User: The target is a 4-oxalocrotonate tautomerase-like domain-containing protein from Alphaproteobacteria, and the design is a 64-residue minibinder.

Target sequence: MLRGSIASVNGGSAAAAGSERTAMPFIRVTTAGLETGSERITALQRGITALMAEVLGKRADLTAVLVEPAPAGGWSVGGVAVTPAAHLEARVTLGTNSAEEKARFVAAAHDLLARTLPGPLPLATYVVVQEVPADGWGYGGVTQAQRAREAAARG

Starting binder: DDDDDDFDVYEIAKAFIKIYKRDGKDPEKSEYFQRIFKSLLEELEKVPDNDQIKELKKIIKKLI

Co-folded model of the target and the binder:
Amino acid sequence: MLRGSIASVNGGSAAAAGSERTAMPFIRVTTAGLETGSERITALQRGITALMAEVLGKRADLTAVLVEPAPAGGWSVGGVAVTPAAHLEARVTLGTNSAEEKARFVAAAHDLLARTLPGPLPLATYVVVQEVPADGWGYGGVTQAQRAREAAARG
Amino acid sequence: DDDDDDFDVYEIAKAFIKIYKRDGKDPEKSEYFQRIFKSLLEELEKVPDNDQIKELKKIIKKLI
């Protein structure tokens, strides 16, 4: 575990593990004040896909982004109703990104939200990188842990 | 504001060109990049031209 990560800074096993680590992110963005069907939704989805690829090293072609509206009147900061507003949750596999990469993502994703929503966002706009253990999620009906085991068994 | 919209599509398109330079040699991803660049080009055609936008569209047209 630790030896492999430390010893294989640039190694080929890291490339295979990197393929598993870079395979799938899922991102949920909840918005207030963003019109359904807006071209801003498409821009947000593509901007997030680009950030996942450029900053967190994920495959763009497997990045799933869901943008959904908050319920009417359902958003407050400090007990006061706000609009526009946004929240972004990016799910990635635990251990596949450094603290520096995550910090850059939090900043870049906030900037993307601020540019894309139709007005200033409150300071209390949260971006979350949710790191999920490899055995706790997957795509195509297969966990990330099982994909890693299958990759290791192929030889 | 139109400037905000122009900035968004311009920056997005630049980002996908960088992603393509990294990943675009993989033939399994060829259809994906064709789709995204055609869509980005359509959006860029709606933006007022300047030298940067013209050059970006020229680059993208070579990729699709």

What is the site like?

Reply: It centres on a target helix carrying Ala43, Arg46, Thr49, Ala50, Ala53 and Glu54, followed by a loop with Arg59, Ala60 and Asp61. The binder meets it with its first two helices. All structures and binding effects here come from computation rather than measurement.

User: The first variant combines D8S, F16Y and Y32I. Binder Asp8 grazes target Arg115, Phe16 rests on target Arg46, Thr49 and Ala50, and Tyr32 on target Ala60 and Asp61. What happens?

Reply: Predicted binding is weaker, and no reliable pose emerges. Altering both aromatic contacts may be responsible, but the substitutions cannot be separated. The start remains the incumbent, the best design so far.

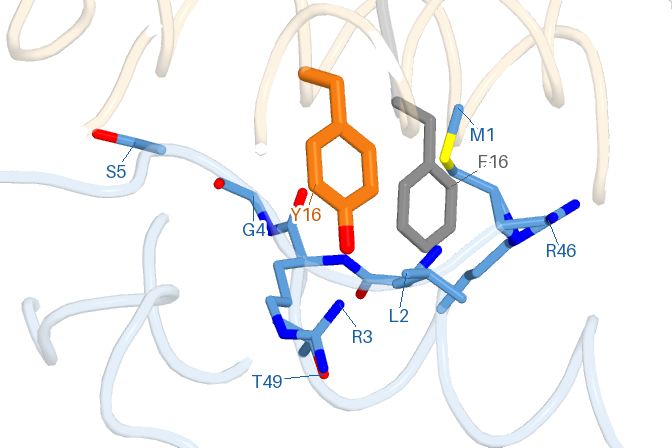
F16Y near target Arg46 and Thr49, with the old side chain gray, the new one orange and target residues blue. Each close-up shows one of several predicted models, with close polar atoms joined by dashes; the text counts only contacts that most of the models share.

User: What about E11L with I36M? Binder Glu11 has no steady partner, and Ile36 lies against target Arg46.

Reply: Predicted affinity increases, and both are kept. Leu11 brushes target Arg115 and Met36 stays on Arg46, while binder Ile12 and Lys29 gain packing on target Arg46 and Arg59, respectively. The nonpolar face may fit more snugly, though neither substitution can take sole credit.

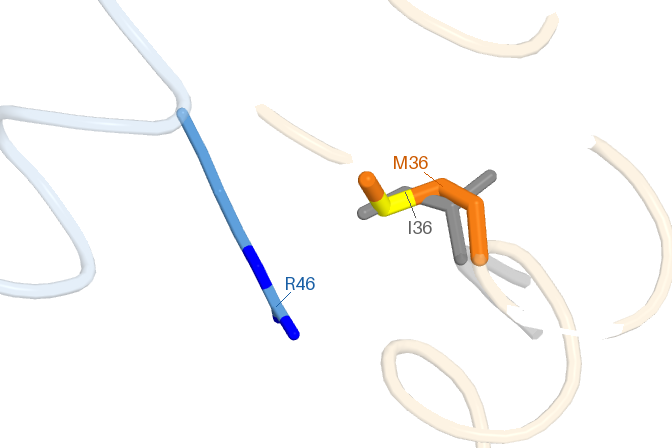
I36M beside target Arg46.

User: Next come D8L, K29R and Y32S. Binder Asp8 now forms a salt bridge with target Arg115, Lys29 touches target Arg59 and Asp61, and Tyr32 covers target Ala60 and Asp61.

Reply: The modelled interaction gets much weaker, with no dependable placement, so the incumbent stays. Serine gives up the ring that covers the loop, a plausible but unisolated cause.

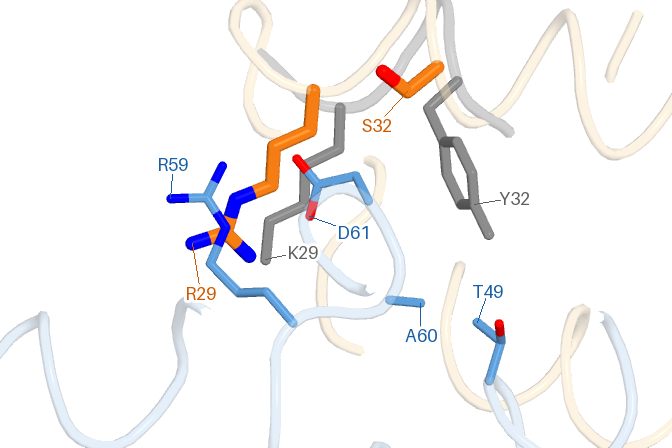
K29R and Y32S near target Arg59, Ala60 and Asp61.

User: And F16M, I19Q and K29Y? Binder Phe16 sits on target Arg46 and Thr49, Ile19 on target Ala50, Ala53 and Glu54, and Lys29 on target Arg59 and Asp61.

Reply: Predicted affinity decreases sharply and the pose is uncertain, so none is kept. Losing a ring and putting a polar amide against alanines could each disrupt hydrophobic packing.

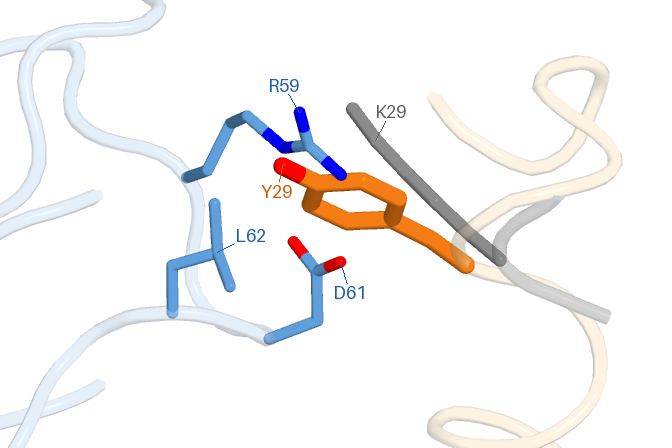
K29Y, overlaid on the earlier pose, near target Arg59, Asp61 and Leu62.

User: How do A15M, I19E and R22E fare? Binder Ala15 skims target Ala50 and Glu54, Ile19 occupies its alanine patch, and Arg22 hydrogen-bonds to the target backbone at Ala53 and Lys58.

Reply: Predicted binding is far weaker, without a trustworthy pose, and the incumbent holds. Glutamate cannot donate arginine's hydrogen bonds, and at position 19 it would bring negative charge near target Glu54. Either could contribute, as could methionine's bulk.

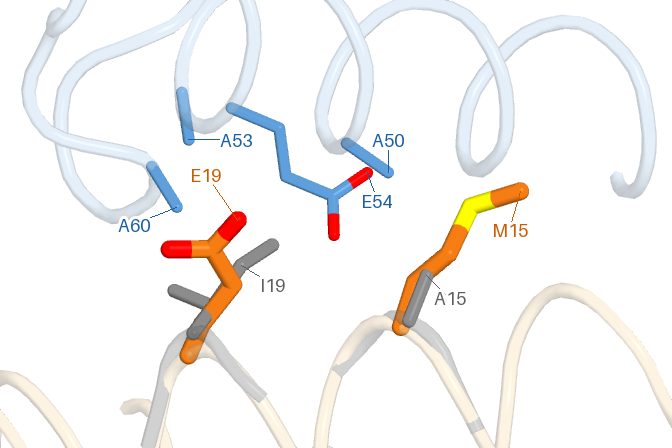
I19E and A15M, overlaid on the earlier pose, near target Ala50, Ala53 and Glu54.

User: Consider F16W with S39E. Binder Phe16 contacts target Arg46 and Thr49, and Ser39 hydrogen-bonds to that same arginine.

Reply: The modelled interaction gets weaker, and the pair is dropped. No convincing pose shows why, though glutamate should suit an arginine, which casts suspicion on the larger ring.

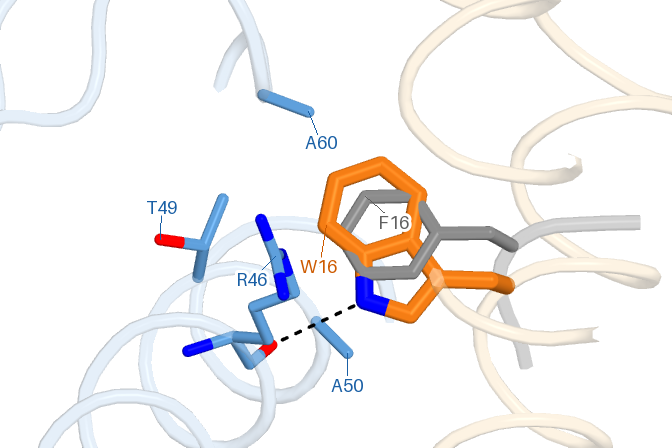
F16W among target Arg46, Thr49, Ala50 and Ala60.

User: What does K18R do alone? Binder Lys18 makes a salt bridge with target Glu54.

Reply: Predicted binding is stronger, giving a new incumbent. Arg18 keeps the bridge and also packs against Glu54, probably because its broad guanidinium group offers more surface than lysine's amine.

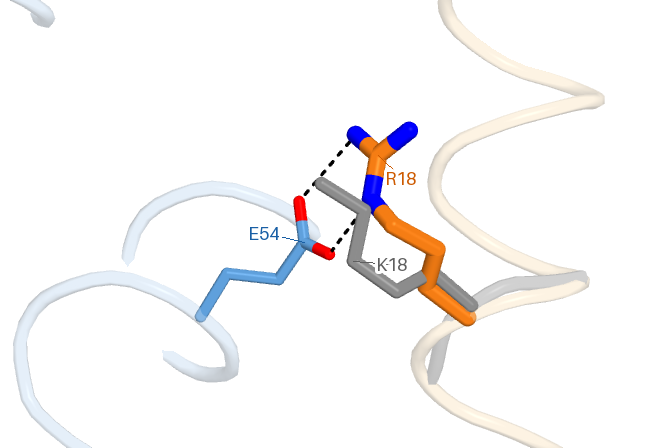
K18R beside target Glu54.

User: And D8L by itself, where binder Asp8 pairs with target Arg115?

Reply: Predicted affinity increases, so Leu8 is carried forward. It packs on target Ala43, and binder Ile12 gains contact with target Gly47. Covering this nonpolar surface seems worth more than the salt bridge. The earlier loss involving D8L therefore probably came from K29R, Y32S or both.

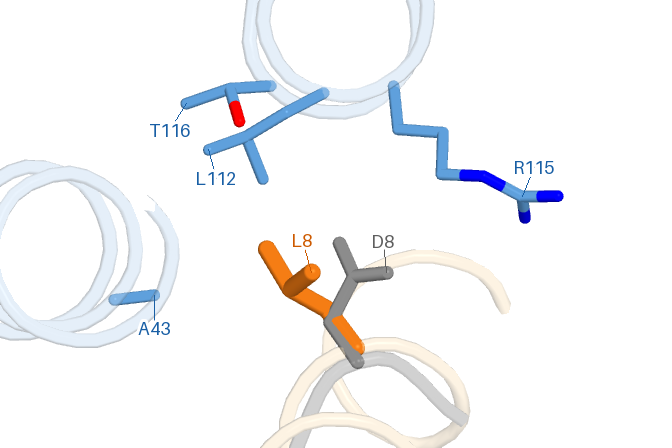
D8L among target Ala43, Leu112, Arg115 and Thr116.

User: What about S39E alone, replacing binder Ser39's hydrogen bond to target Arg46?

Reply: Predicted binding is essentially unchanged, and the incumbent stays. Glu39 forms a salt bridge with Arg46, but binder Met36 loses its packing there, so the effects may cancel.

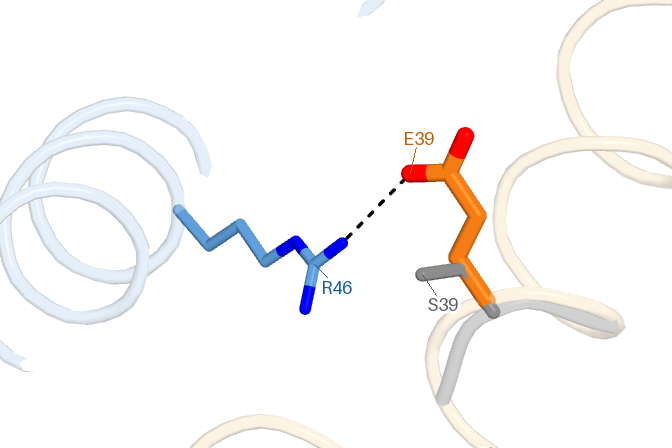
S39E beside target Arg46.

User: Now D5N and I19F. Binder Asp5 bridges to target Arg40, and Ile19 fits against target Ala50, Ala53 and Glu54.

Reply: Predicted affinity decreases steeply, no pose is well supported, and both are discarded. Asparagine removes the charge, while phenylalanine may be too bulky for the patch. Their shares are unknown.

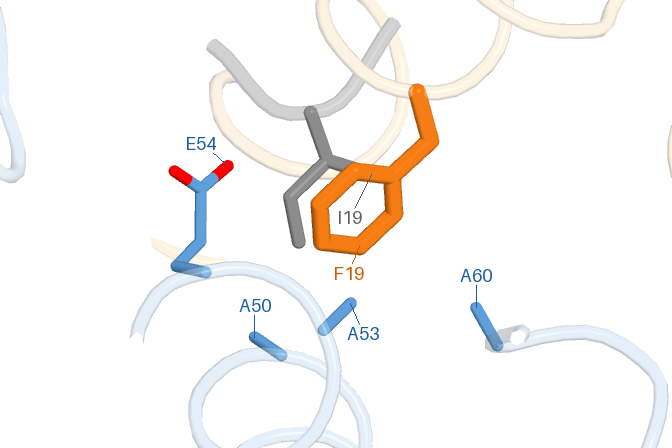
I19F near target Ala50, Ala53, Glu54 and Ala60.

User: What follows from L8K? Binder Leu8 rests on target Ala43.

Reply: The modelled interaction gets much weaker, so leucine stays. Lys8 hydrogen-bonds to the backbone of target Arg115 but lies near the positive target Arg40. Binder Asp5 loses its bridge to Arg40, and Ile12 its contact with target Gly47. Repulsion and lost packing likely outweigh the hydrogen bond.

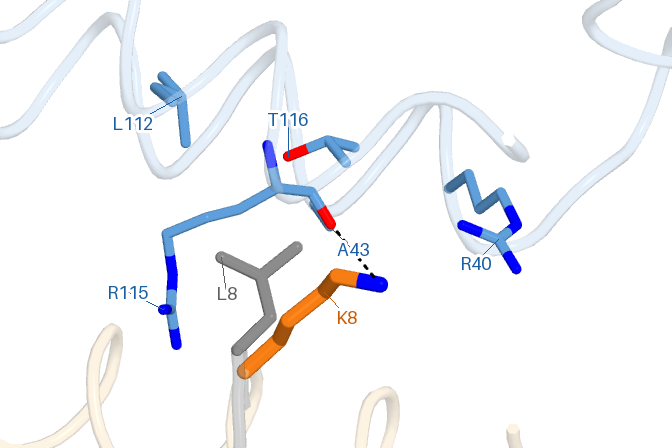
L8K among target Arg40, Ala43 and Arg115.

User: Take F7E, K29M and S39E together. Binder Phe7 hardly reaches target Arg115, Lys29 touches target Asp61 and the like-charged Arg59, and Ser39 hydrogen-bonds to target Arg46.

Reply: Predicted binding is stronger, and all three join the incumbent. Binder Glu7 pairs with target Arg115, and binder Glu39 with target Arg46. Met29 packs on target Asp61, while binder Glu28 gains a bridge to target Arg59. Better charge matching is the likely reason. Since S39E alone is neutral, the other two may matter more.

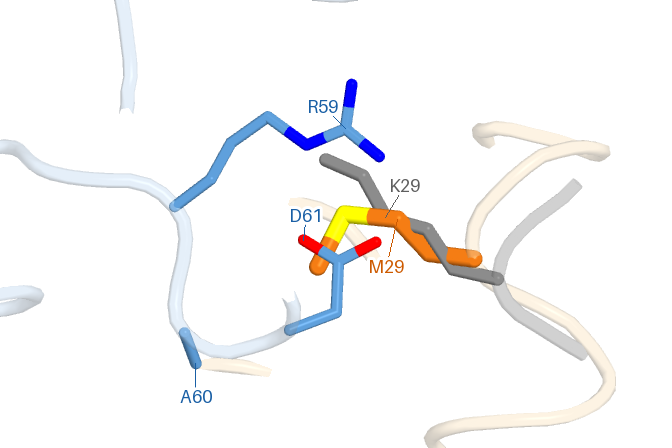
K29M near target Arg59, Ala60 and Asp61.

User: How about L11I, F16L and D23E? Binder Leu11 and Asp23 lightly touch target Arg115 and Arg21, respectively, and Phe16 spans target Arg46, Thr49 and Ala50.

Reply: There is a large decrease in predicted affinity, and the incumbent stands. Leu16 retains only target Ala50, Ile11 grazes target Leu2 and Arg3, and Glu23 has no steady partner. Binder Arg22 loses its backbone hydrogen bonds and Arg18 its packing. New contacts from binder Leu8 to target Arg115 and binder Glu43 to target Arg46 do not compensate. The smaller residue at 16 may unsettle the interface, but it is not isolated.

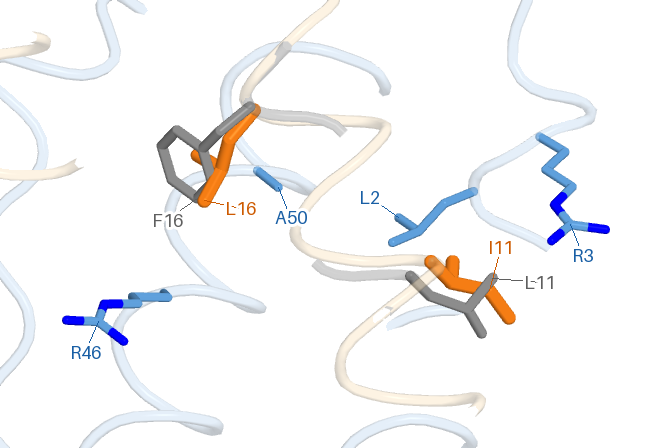
F16L and L11I near target Leu2, Arg3, Arg46 and Ala50, with the old binder overlaid on the new pose.

User: Next are D1S, K14A and Y32F. Binder Asp1 brushes target Arg40, Lys14 has no regular contact, and Tyr32 lies on target Ala60 and Asp61.

Reply: The modelled interaction gets stronger, making this the incumbent. The pose shifts, yet Ser1 still brushes target Arg40, Ala14 has no steady partner, and Phe32 covers the same loop residues. These contacts do not explain the gain.

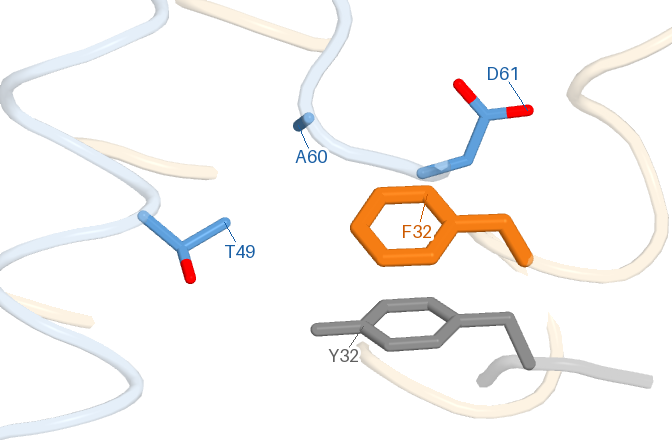
Y32F near target Thr49, Ala60 and Asp61.

User: And R18Q? Binder Arg18 both packs and pairs with target Glu54.

Reply: Predicted binding is weaker, so arginine remains. Gln18 makes only glancing contact with Glu54, presumably because it is shorter and uncharged.

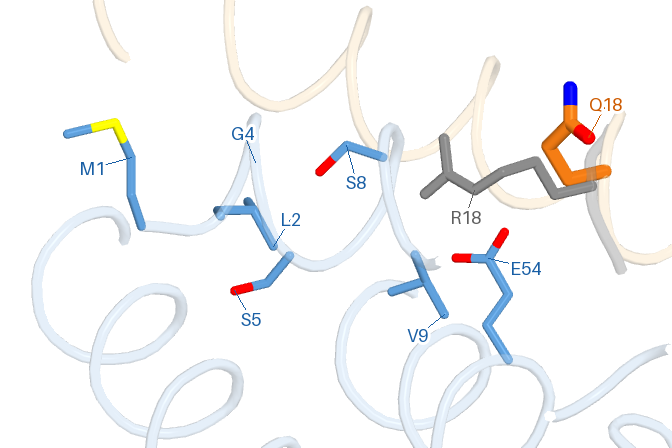
R18Q with target Glu54 and N-terminal residues including Met1 and Leu2.

User: What about F32L and E39K? Binder Phe32 covers target Ala60 and Asp61, and binder Glu39 bridges to target Arg46.

Reply: Predicted affinity decreases greatly, leaving no credible pose, and neither is kept. Lysine would face a like charge and leucine lacks the flat ring, so both may contribute.

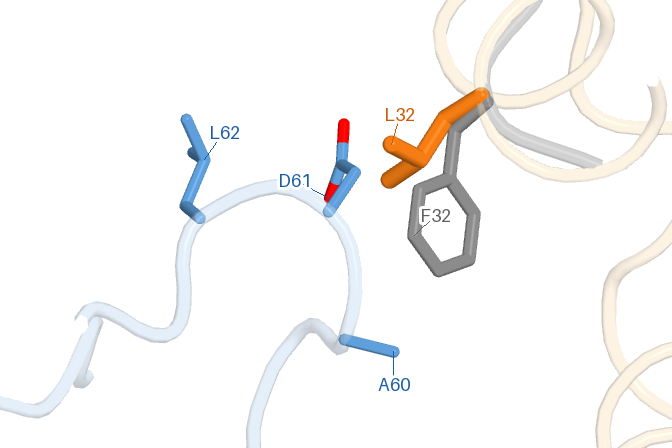
F32L, overlaid on the earlier pose, near target Ala60, Asp61 and Leu62.

User: Consider D23Y, F32Y and E39D. Binder Asp23 now pairs with target Arg21, Phe32 sits on target Ala60 and Asp61, and binder Glu39 pairs with target Arg46.

Reply: The modelled interaction gets weaker, and the incumbent is retained. Tyr32 and Asp39 preserve their contacts, but Tyr23 only skims target Glu20, Ala53 and Gly57. Binder Met29 gains packing on target Arg59, while binder Arg22 loses its hydrogen bond to target Lys58. The lost polar contacts may explain the decline.

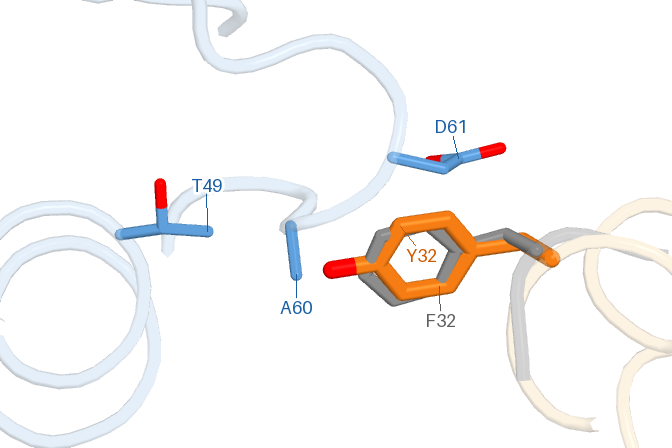
F32Y near target Thr49, Ala60 and Asp61.

User: And F16W with I59V? Binder Phe16 lies on target Arg46, Thr49 and Ala50, while Ile59, in the binder's third helix, has no steady target contact.

Reply: Predicted binding is weaker, so neither is adopted. Trp16 hydrogen-bonds to the backbone of target Arg46 and packs on target Thr49, Ala50 and Ala60, while Val59 stays off the interface. Binder Lys46 gains a bridge to target Glu39, but binder Arg22 loses its bond to target Lys58. Both tryptophan variants lose ground, suggesting a poorer fit, although neither isolates it.

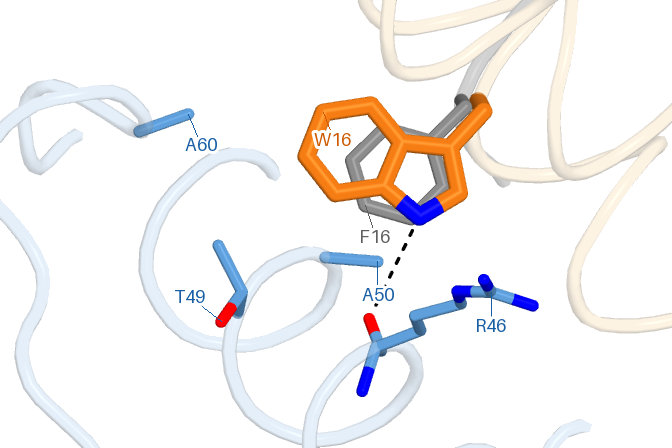
F16W with target Arg46, Thr49, Ala50 and Ala60.

User: Which design comes out best overall?

Reply: The one carrying D1S, F7E, D8L, E11L, K14A, K18R, K29M, Y32F, I36M and S39E. Its predicted binding is far stronger than the start's, and its interface is modelled with confidence.

Final binder: SDDDDDELVYLIAAAFIRIYKRDGKDPEMSEFFQRMFKELLEELEKVPDNDQIKELKKIIKKLI

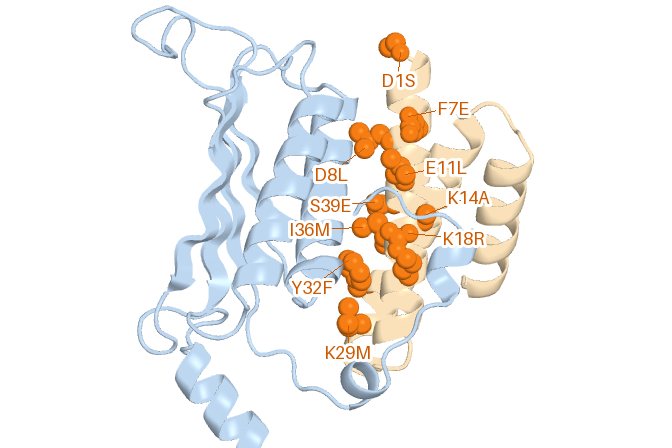
The whole final complex, with the target pale blue, the binder pale orange and side chains that differ from the start as orange spheres.

User: So what does this target want from a binder?

Reply: The predictions favor a hydrophobic strip along the target helix from Ala43 to Ala53, supplied by binder Leu8, Ile12, Phe16 and Ile19, with Met36 against target Arg46. The target loop at Ala60 and Asp61 suits an aromatic ring at binder position 32, with uncharged Met29 alongside.

Around that core, they favor matched charges. Binder Asp5, Glu7, Asp23, Glu28 and Glu39 meet target Arg40, Arg115, Arg21, Arg59 and Arg46, respectively. Binder Arg18 engages target Glu54, and binder Arg22 donates hydrogen bonds to the target backbone.

Single substitutions argue against lysine or aspartate at binder position 8 and glutamine at 18. Combined substitutions argue, less firmly, against replacing binder Phe16 or Ile19, removing the ring at 32, or putting positive charge at binder position 39, opposite target Arg46.